# Lecture notes: designing a minibinder against a STAS domain-containing protein

The target is a STAS domain-containing protein from Anaerolineae, and the binder is a 92-residue minibinder.

Target sequence: MGFEVNWLIPERVIGIEASGTITEADLMWLNDVLYDSMEEQSLHIVYDASAVQKPFLDLERRAQLLPALTDERMGWMVIVNTVSPVLHFLTTSFASKIKRPIAGATNIEEAMATLSHLDATLATSIEDIA

Starting binder sequence: NEAARQLRILLKFIKKALKLMKKPGEEGEAAKEEAKLAIKAFIHLYKKYFDKDDEEGKELLKEFRKYRKELVKYFPEFEEEIEELFEEFEEN

The two are predicted to dock like this:
Amino acid sequence: MGFEVNWLIPERVIGIEASGTITEADLMWLNDVLYDSMEEQSLHIVYDASAVQKPFLDLERRAQLLPALTDERMGWMVIVNTVSPVLHFLTTSFASKIKRPIAGATNIEEAMATLSHLDATLATSIEDIA
Amino acid sequence: NEAARQLRILLKFIKKALKLMKKPGEEGEAAKEEAKLAIKAFIHLYKKYFDKDDEEGKELLKEFRKYRKELVKYFPEFEEEIEELFEEFEEN
């Protein structure tokens, strides 16, 4: 429980899956991962909270524990798979509080397409090399 | 007041979920989970942003009290939290 992270595009787009109960320790761990993942180019996030049962409700404290999200190297946050209006409201309220540019998508595939339109530098394709 | 706006939105979610959770099947079960989230969020944010002397807070808590019997009936696991909220923030 907590966060599981995977690269969707190495060095450029990180996928974050949240599940179960989200604690302060989980937020601190995620912050370290985000800082360790930052390079010279903007780091975009695809965030899936659909499996969260107990979200971290204190949005001010969440922002204090996640200073990486205000770093100038952070890019867009795309929120996916949100079927809960309450979870969506809490997530977008948090993003608004920290002034993070956000978008919504139905799933990861749509999120990746959205990011490619928002940041043209993601348009590099491995298929083109072959 | 941004906190008050957020709490009014959560009250709308609670009201809607309480109606929908009475439906059979997946729609009712999903609405029950939405109610749990909205109730927890309301209590947490209320305690964080309001005190006994806040008039807007009193109005919000009065609106939340309208659902007290229904909330305790369907969510007995929240009874202590709900009653503590009223004991701490209502005038007696």

All structures and all effects of mutations in these notes are computed; none has been measured by experiment.

1. The starting design is the first parent sequence. The first mutant carries two mutations in binder helix 1, Leu10Glu and Phe13Met. In the parent, Leu10 packs against target Phe89, while Phe13 packs against target Pro85, Val86 and Phe89. The result is a large predicted loss of affinity, and the parent sequence is kept. The model finds no reliable placement for either new side chain, so there are no new contacts to interpret. A likely problem is the negative charge that Glu10 would bring to an apolar, aromatic neighbour, but this mutant alone cannot separate the two mutations.

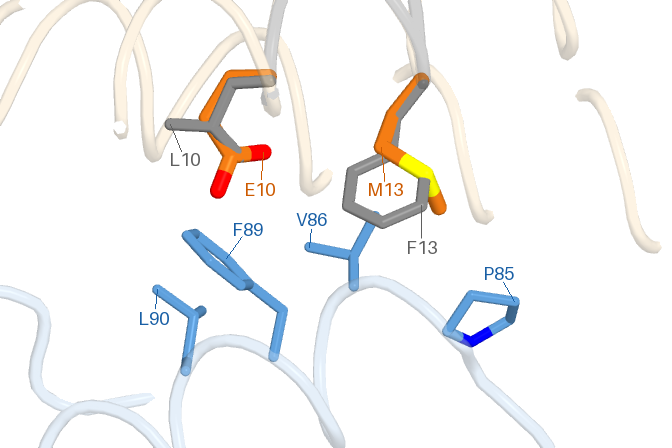
Leu10Glu and Phe13Met laid onto the parent's pose, with the old side chains in gray, the new ones in orange and target residues Pro85, Val86, Phe89 and Leu90 in blue. In every panel, a dashed line is a polar contact in that particular model; the discussion ignores those that don't recur across predictions.

2. The next mutation, Glu34Leu, is in binder helix 2. Glu34 hydrogen-bonds to target Ser84 and to the backbone of target Val86, and it also packs against Ser84, Pro85 and Val86. Predicted affinity is far lower for the mutant, so Glu34 stays. No trustworthy pose emerges for Leu34. The probable reason is that leucine cannot form the side-chain hydrogen bonds that glutamate makes here, even though it is well suited to apolar packing.

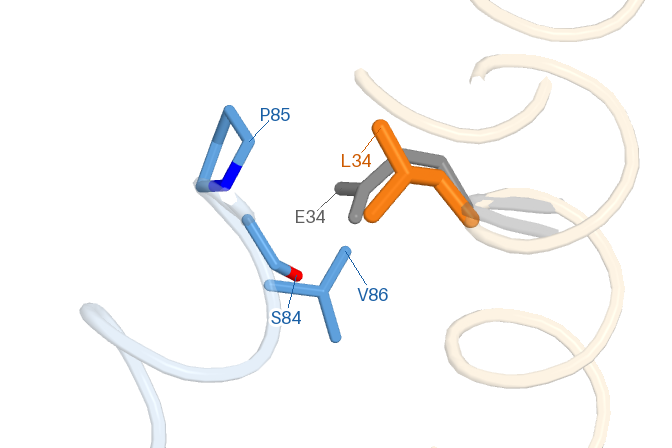
Glu34Leu laid onto the parent's pose, with target residues Ser84, Pro85 and Val86.

3. This mutant combines Gln6Leu in helix 1 with Glu34Lys in helix 2. Gln6 packs against target Phe89, and Glu34 has the Ser84 and Val86 interactions described above. The pair is expected to reduce affinity strongly, and the parent sequence is unchanged. Neither new residue has a dependable modelled position. Lysine reverses the charge at position 34, which may be unfavourable, but the share of the loss due to Gln6Leu is unknown.

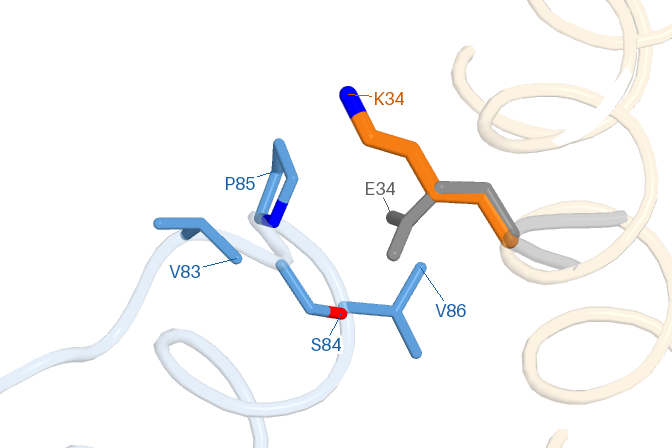
Glu34Lys laid onto the parent's pose, with target residues Val83, Ser84, Pro85 and Val86.

4. Here Phe13Asn and Glu34Ala are made together. Phe13 supplies an aromatic face to target Pro85, Val86 and Phe89; Glu34 supplies hydrogen bonds and packing at target Ser84 and Val86, and also touches Pro85. There is again a large predicted loss, and neither mutation is carried forward. The modelled complex is too uncertain to assign contacts to Asn13 or Ala34. The mutant replaces an apolar side chain with a polar one and removes a hydrogen-bonding group, and either change could plausibly contribute.

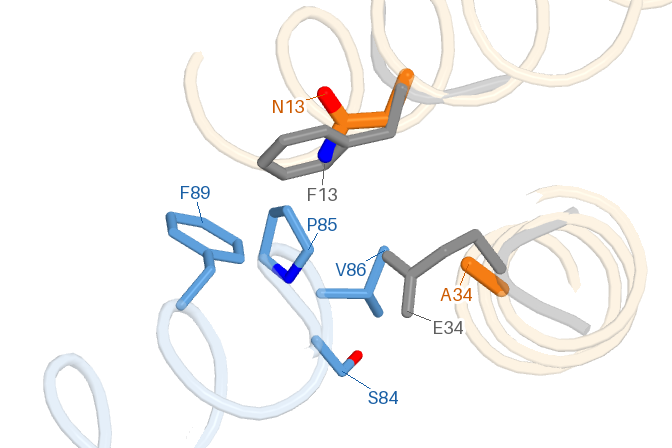
Phe13Asn and Glu34Ala laid onto the parent's pose, with target residues Ser84, Pro85, Val86 and Phe89.

5. Phe13Met is now tested alone. The question is whether a flexible, apolar side chain can stand in for the phenylalanine that packs against target Pro85, Val86 and Phe89. Predicted affinity is essentially unchanged, and the parent sequence is retained. Met13 touches the same three target residues, and binder Leu45 gains packing against target Leu59. Methionine is probably tolerated because it is also large and apolar. This result also suggests that Leu10Glu accounts for most of the loss in the first mutant.

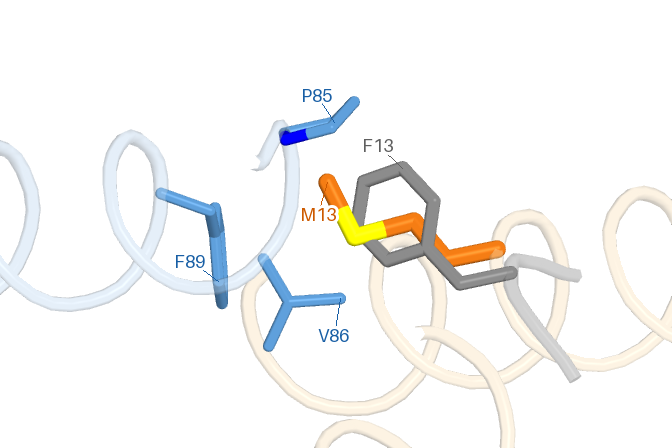
Phe13Met beside target residues Pro85, Val86 and Phe89.

6. His44Phe lies in helix 2. His44 packs against target Leu57 and Asp58 in a loop, and its side chain hydrogen-bonds to the backbone of Asp58. The mutation is expected to enhance affinity, and the His44Phe mutant becomes the parent sequence. Phe44 still packs against Leu57 and Asp58 but gives up the hydrogen bond. The likely gain comes from a more apolar aromatic ring beside Leu57, which seems to outweigh the lost polar contact.

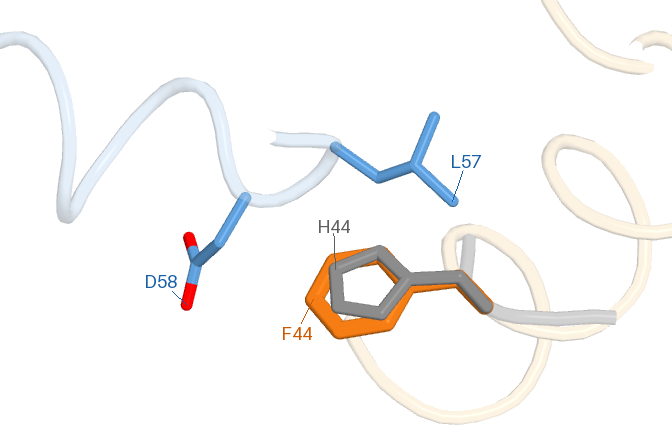
His44Phe beside target residues Leu57 and Asp58.

7. Leu37Lys places a positive charge in the middle of helix 2. In the parent, Leu37 packs against target Pro55, Val86 and Leu87. Affinity is predicted to be lower, so leucine remains at this position. Lys37 keeps its contacts with Val86 and Leu87 but loses Pro55, and binder Glu34 no longer packs against Val86. A charged side chain is probably a poor match for these apolar target residues.

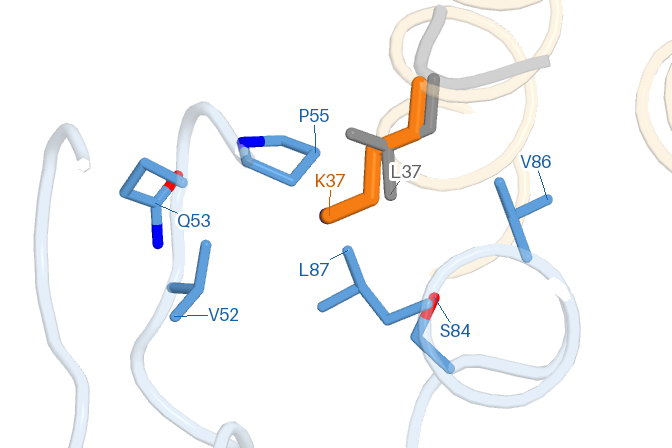
Leu37Lys beside target residues Val52, Gln53, Pro55, Ser84, Val86 and Leu87.

8. Two more helix 2 mutations are made together: Lys40Glu and Leu45Phe. In the parent, both Lys40 and Leu45 make only marginal contact with target Leu57. The double mutant shows a predicted gain in affinity and becomes the new parent sequence, now carrying Phe44, Glu40 and Phe45. Glu40 remains at the edge of Leu57, whereas Phe45 packs against target Leu59 and Leu90. The larger aromatic side chain offers a plausible reason for the gain, but the contribution of Lys40Glu has not been isolated.

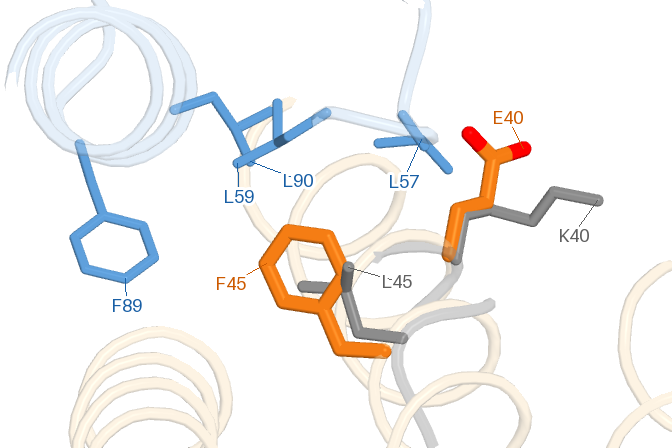
Lys40Glu and Leu45Phe beside target residues Leu57, Leu59, Phe89 and Leu90.

9. Leu37Gln tests a neutral, polar side chain where Leu37 packs against target Pro55, Val86 and Leu87. Predicted affinity falls sharply, and the mutation is not kept. Gln37 does form new hydrogen bonds, to target Ser84 and to the backbones of Val52 and Gln53, while still packing against Val86 and Leu87. However, contact with Pro55 disappears, and binder Glu34 loses both its hydrogen bonds and its packing against Val86. The new polar contacts apparently do not repay what is lost.

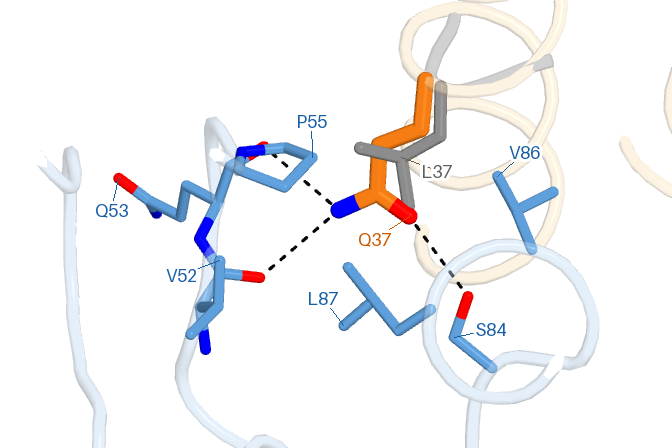
Leu37Gln beside target residues Val52, Gln53, Pro55, Ser84, Val86 and Leu87.

10. This mutant pairs Leu37Tyr with Phe44Gln. Leu37 has the apolar contacts just described, and Phe44 packs against target Leu57 and Asp58. A large loss of affinity is predicted, leaving the parent sequence in place. Tyr37 keeps all three of leucine's contacts and adds a hydrogen bond to the backbone of target Gln53. Gln44 packs against Leu57 and hydrogen-bonds to the backbone of Asp58. Binder Ala38 and Glu40 gain packing against Val86 and Leu57 respectively, while Glu34 loses Pro85. The contact list alone does not explain so large a drop, though replacing aromatic Phe44 with a polar residue may contribute.

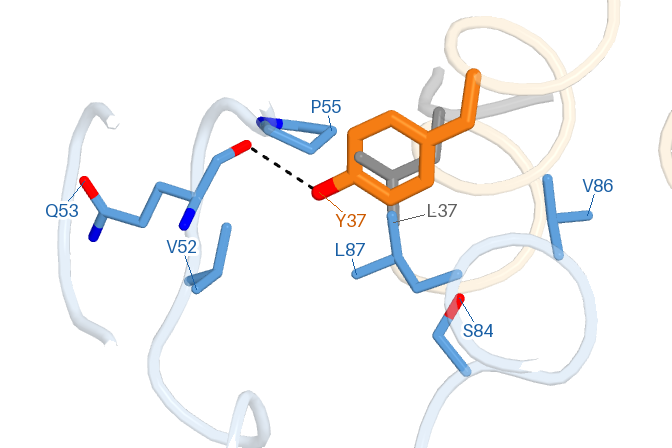
Leu37Tyr beside target residues Val52, Gln53, Pro55, Ser84, Val86 and Leu87.

11. Leu37Tyr appears again, this time with Ala41Glu. Leu37 still packs against target Pro55, Val86 and Leu87; Ala41, one helical turn further on, only grazes target Leu57. The pair is predicted to bind far more weakly than the parent, so it is set aside. Neither new side chain can be placed with confidence. Both mutations add bulk and polarity, and Glu41 also adds charge close to apolar target residues, but their effects cannot be divided.

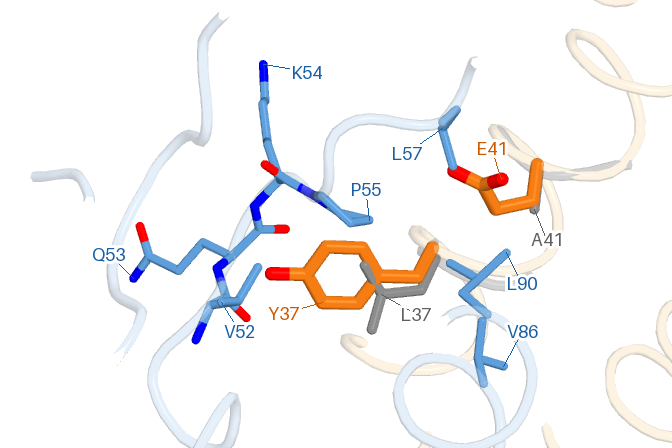
Leu37Tyr and Ala41Glu laid onto the parent's pose, with target residues Val52, Gln53, Lys54, Pro55, Leu57, Val86 and Leu90.

12. Glu34Asp shortens the acidic side chain that interacts with target Ser84, Pro85 and Val86, and Ala41Val enlarges the residue at the edge of target Leu57. The double mutant has about the same predicted affinity as the parent, which remains in use. Asp34 retains the hydrogen bond to Ser84 and packing against Pro85, but loses the other contacts of Glu34, including the hydrogen bond to the backbone of Val86. Val41 now packs against target Leu90. The retained acidic group may limit the damage, and the added apolar contact may offset some of it.

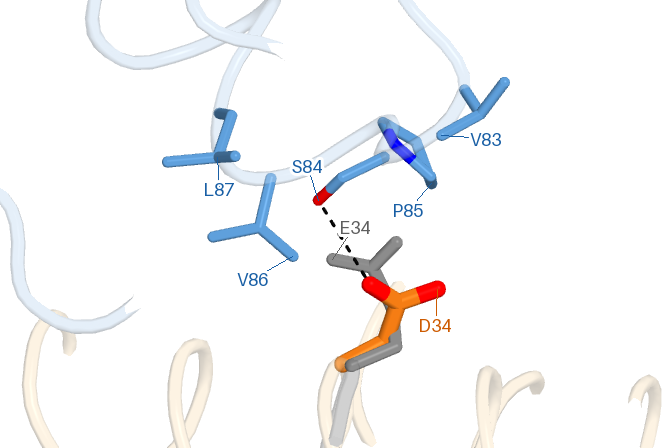
Glu34Asp beside target residues Val83, Ser84, Pro85, Val86 and Leu87.

13. Leu37Trp puts the largest natural side chain at position 37, while Phe44His restores the starting residue at position 44. The parent residues pack against target Pro55, Val86 and Leu87, and against Leu57 and Asp58, respectively. Predicted affinity is much lower, and both mutations are dropped. Trp37 keeps leucine's contacts, adds packing against Gln53 and Ser84, and hydrogen-bonds to the backbone of Gln53. His44 still packs against Leu57 and Asp58, but Glu34 loses Pro85. More contacts do not mean a better score here; tryptophan's bulk may be costly, although Phe44His probably contributes too.

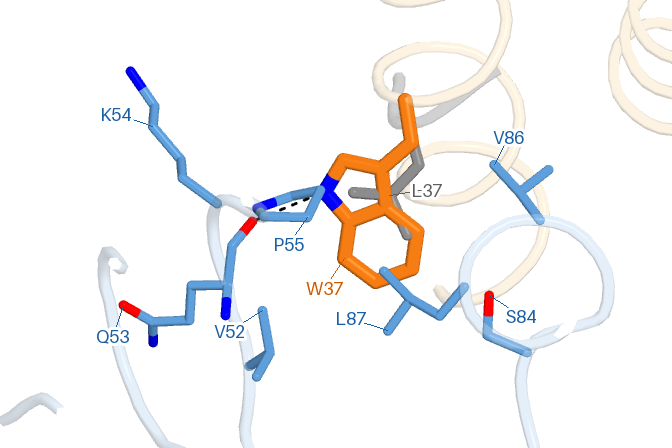
Leu37Trp beside target residues Val52, Gln53, Lys54, Pro55, Ser84, Val86 and Leu87.

14. Gln6Arg introduces a positive charge near the start of helix 1, where Gln6 packs against target Phe89. No meaningful change in affinity is predicted, and the parent keeps Gln6. Arg6 still packs against Phe89, while binder Lys48 loses its salt bridge with target Glu60. Arginine's long side chain can probably replace glutamine's packing; the contacts do not show why the distant salt bridge changes.

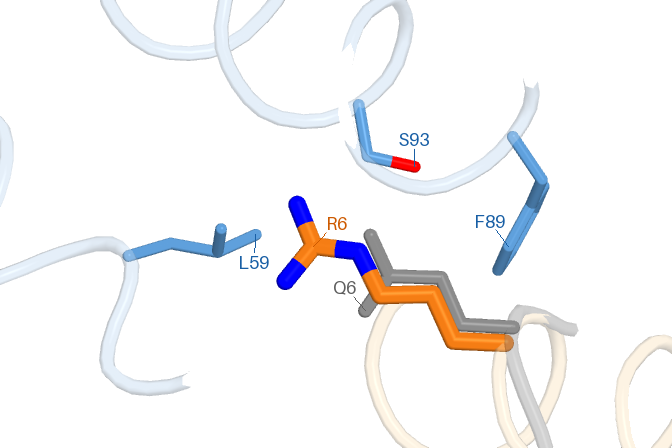
Gln6Arg beside target residues Leu59, Phe89 and Ser93.

15. Phe13Trp enlarges the aromatic side chain that packs against target Pro85, Val86 and Phe89. The mutation is expected to reduce affinity, so Phe13 is retained. Trp13 still packs against Pro85 and Val86, but not Phe89. The larger ring system probably fits less well here, whereas methionine, tested earlier, preserved all three contacts.

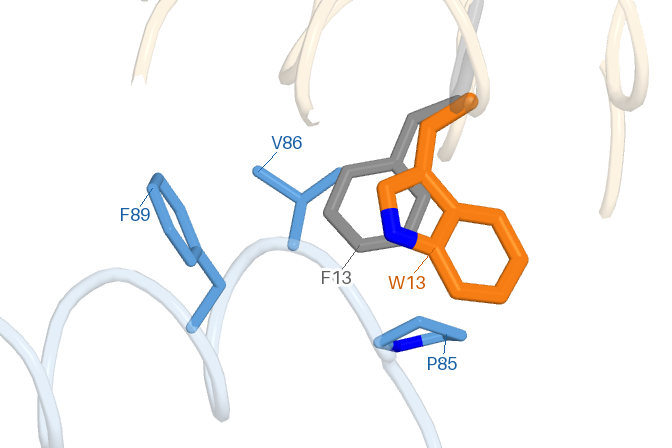
Phe13Trp beside target residues Pro85, Val86 and Phe89.

16. Glu34Thr is combined with Phe44Leu. Glu34 provides hydrogen bonds to target Ser84 and the Val86 backbone; Phe44 packs against target Leu57 and Asp58. The outcome is a large predicted loss, and the parent sequence stands. No reliable pose is available for either replacement. Threonine is polar but shorter and uncharged, while leucine is apolar but not aromatic. Either difference could matter, and this mutant does not tell them apart.

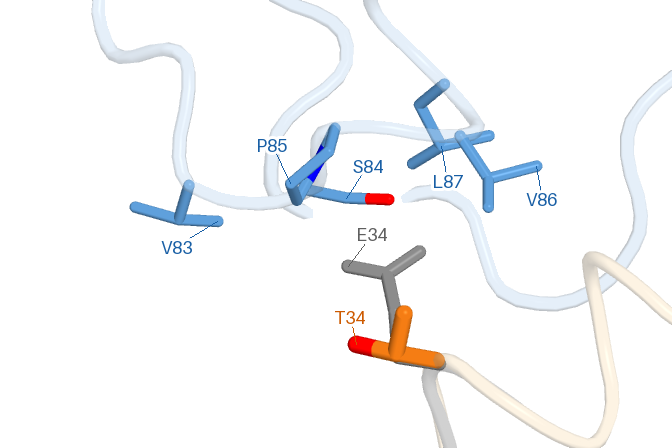
Glu34Thr laid onto the parent's pose, with target residues Val83, Ser84, Pro85, Val86 and Leu87.

17. Leu10Val shortens an apolar side chain that packs against target Phe89, and Glu34Val replaces the acidic residue facing target Ser84, Pro85 and Val86. Together they are predicted to weaken binding greatly, and the parent sequence is kept. The new side chains have no well-defined modelled contacts. Losing the hydrogen-bonding group at position 34 is a likely contributor, while the effect of Leu10Val remains unresolved.

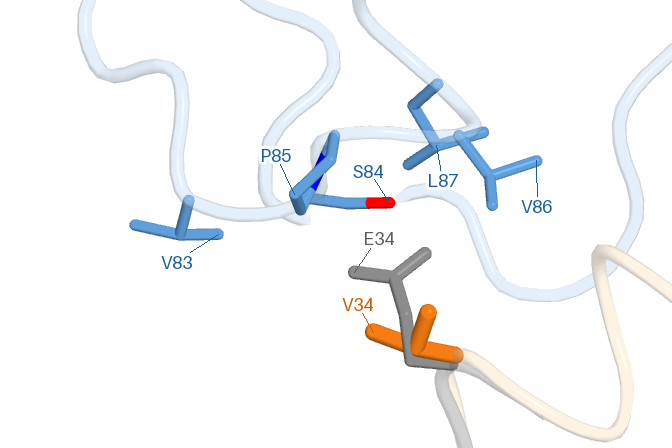
Glu34Val laid onto the parent's pose, with target residues Val83, Ser84, Pro85, Val86 and Leu87.

The best design overall is therefore the parent sequence established by the eighth mutant. It differs from the starting design by His44Phe, Lys40Glu and Leu45Phe, and its predicted gain in affinity over that design is large.

Final binder sequence: NEAARQLRILLKFIKKALKLMKKPGEEGEAAKEEAKLAIEAFIFFYKKYFDKDDEEGKELLKEFRKYRKELVKYFPEFEEEIEELFEEFEEN

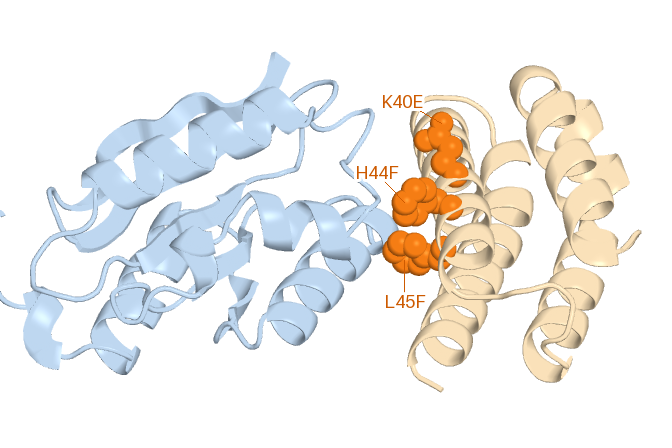
The whole final complex, with the target in pale blue, the binder in pale orange and the side chains that differ from the start shown as orange spheres.

What this target wants from a binder

The predictions favour two binder helices that cover an apolar patch and also satisfy a few polar groups. In helix 1, Gln6, Ile9, Leu10 and Phe13 gather around target Phe89. Position 13 needs a large apolar side chain: phenylalanine or methionine serves, while tryptophan appears less suitable. Position 6 tolerates arginine. Leucine is the safe choice at position 10, although its replacements were tested only alongside other mutations.

In helix 2, position 34 favours an acidic residue that can hydrogen-bond to target Ser84. Leucine is strongly disfavoured there on its own; lysine, alanine, threonine and valine appear only in poor double mutants. Aspartate is tolerated in combination with Ala41Val. Position 37 favours leucine against target Pro55, Val86 and Leu87. Lysine and glutamine are each unfavourable alone, and the evidence against tyrosine and tryptophan comes from combinations.

Phenylalanine is preferred to histidine at position 44, beside target Leu57 and Asp58. Phe45 adds apolar contact with target Leu59 and Leu90, but its benefit has not been separated from that of Lys40Glu. Lys48 supplies complementary charge to target Asp58 and Glu60, though it was never mutated. At position 41, a small or modest apolar residue looks safer than glutamate, again only from paired mutations.

The general advice is to match apolar side chains to the apolar patch, keep the acidic group near Ser84, and avoid placing charge or excess bulk at the centre. Extra hydrogen bonds or contacts do not by themselves predict a better binder.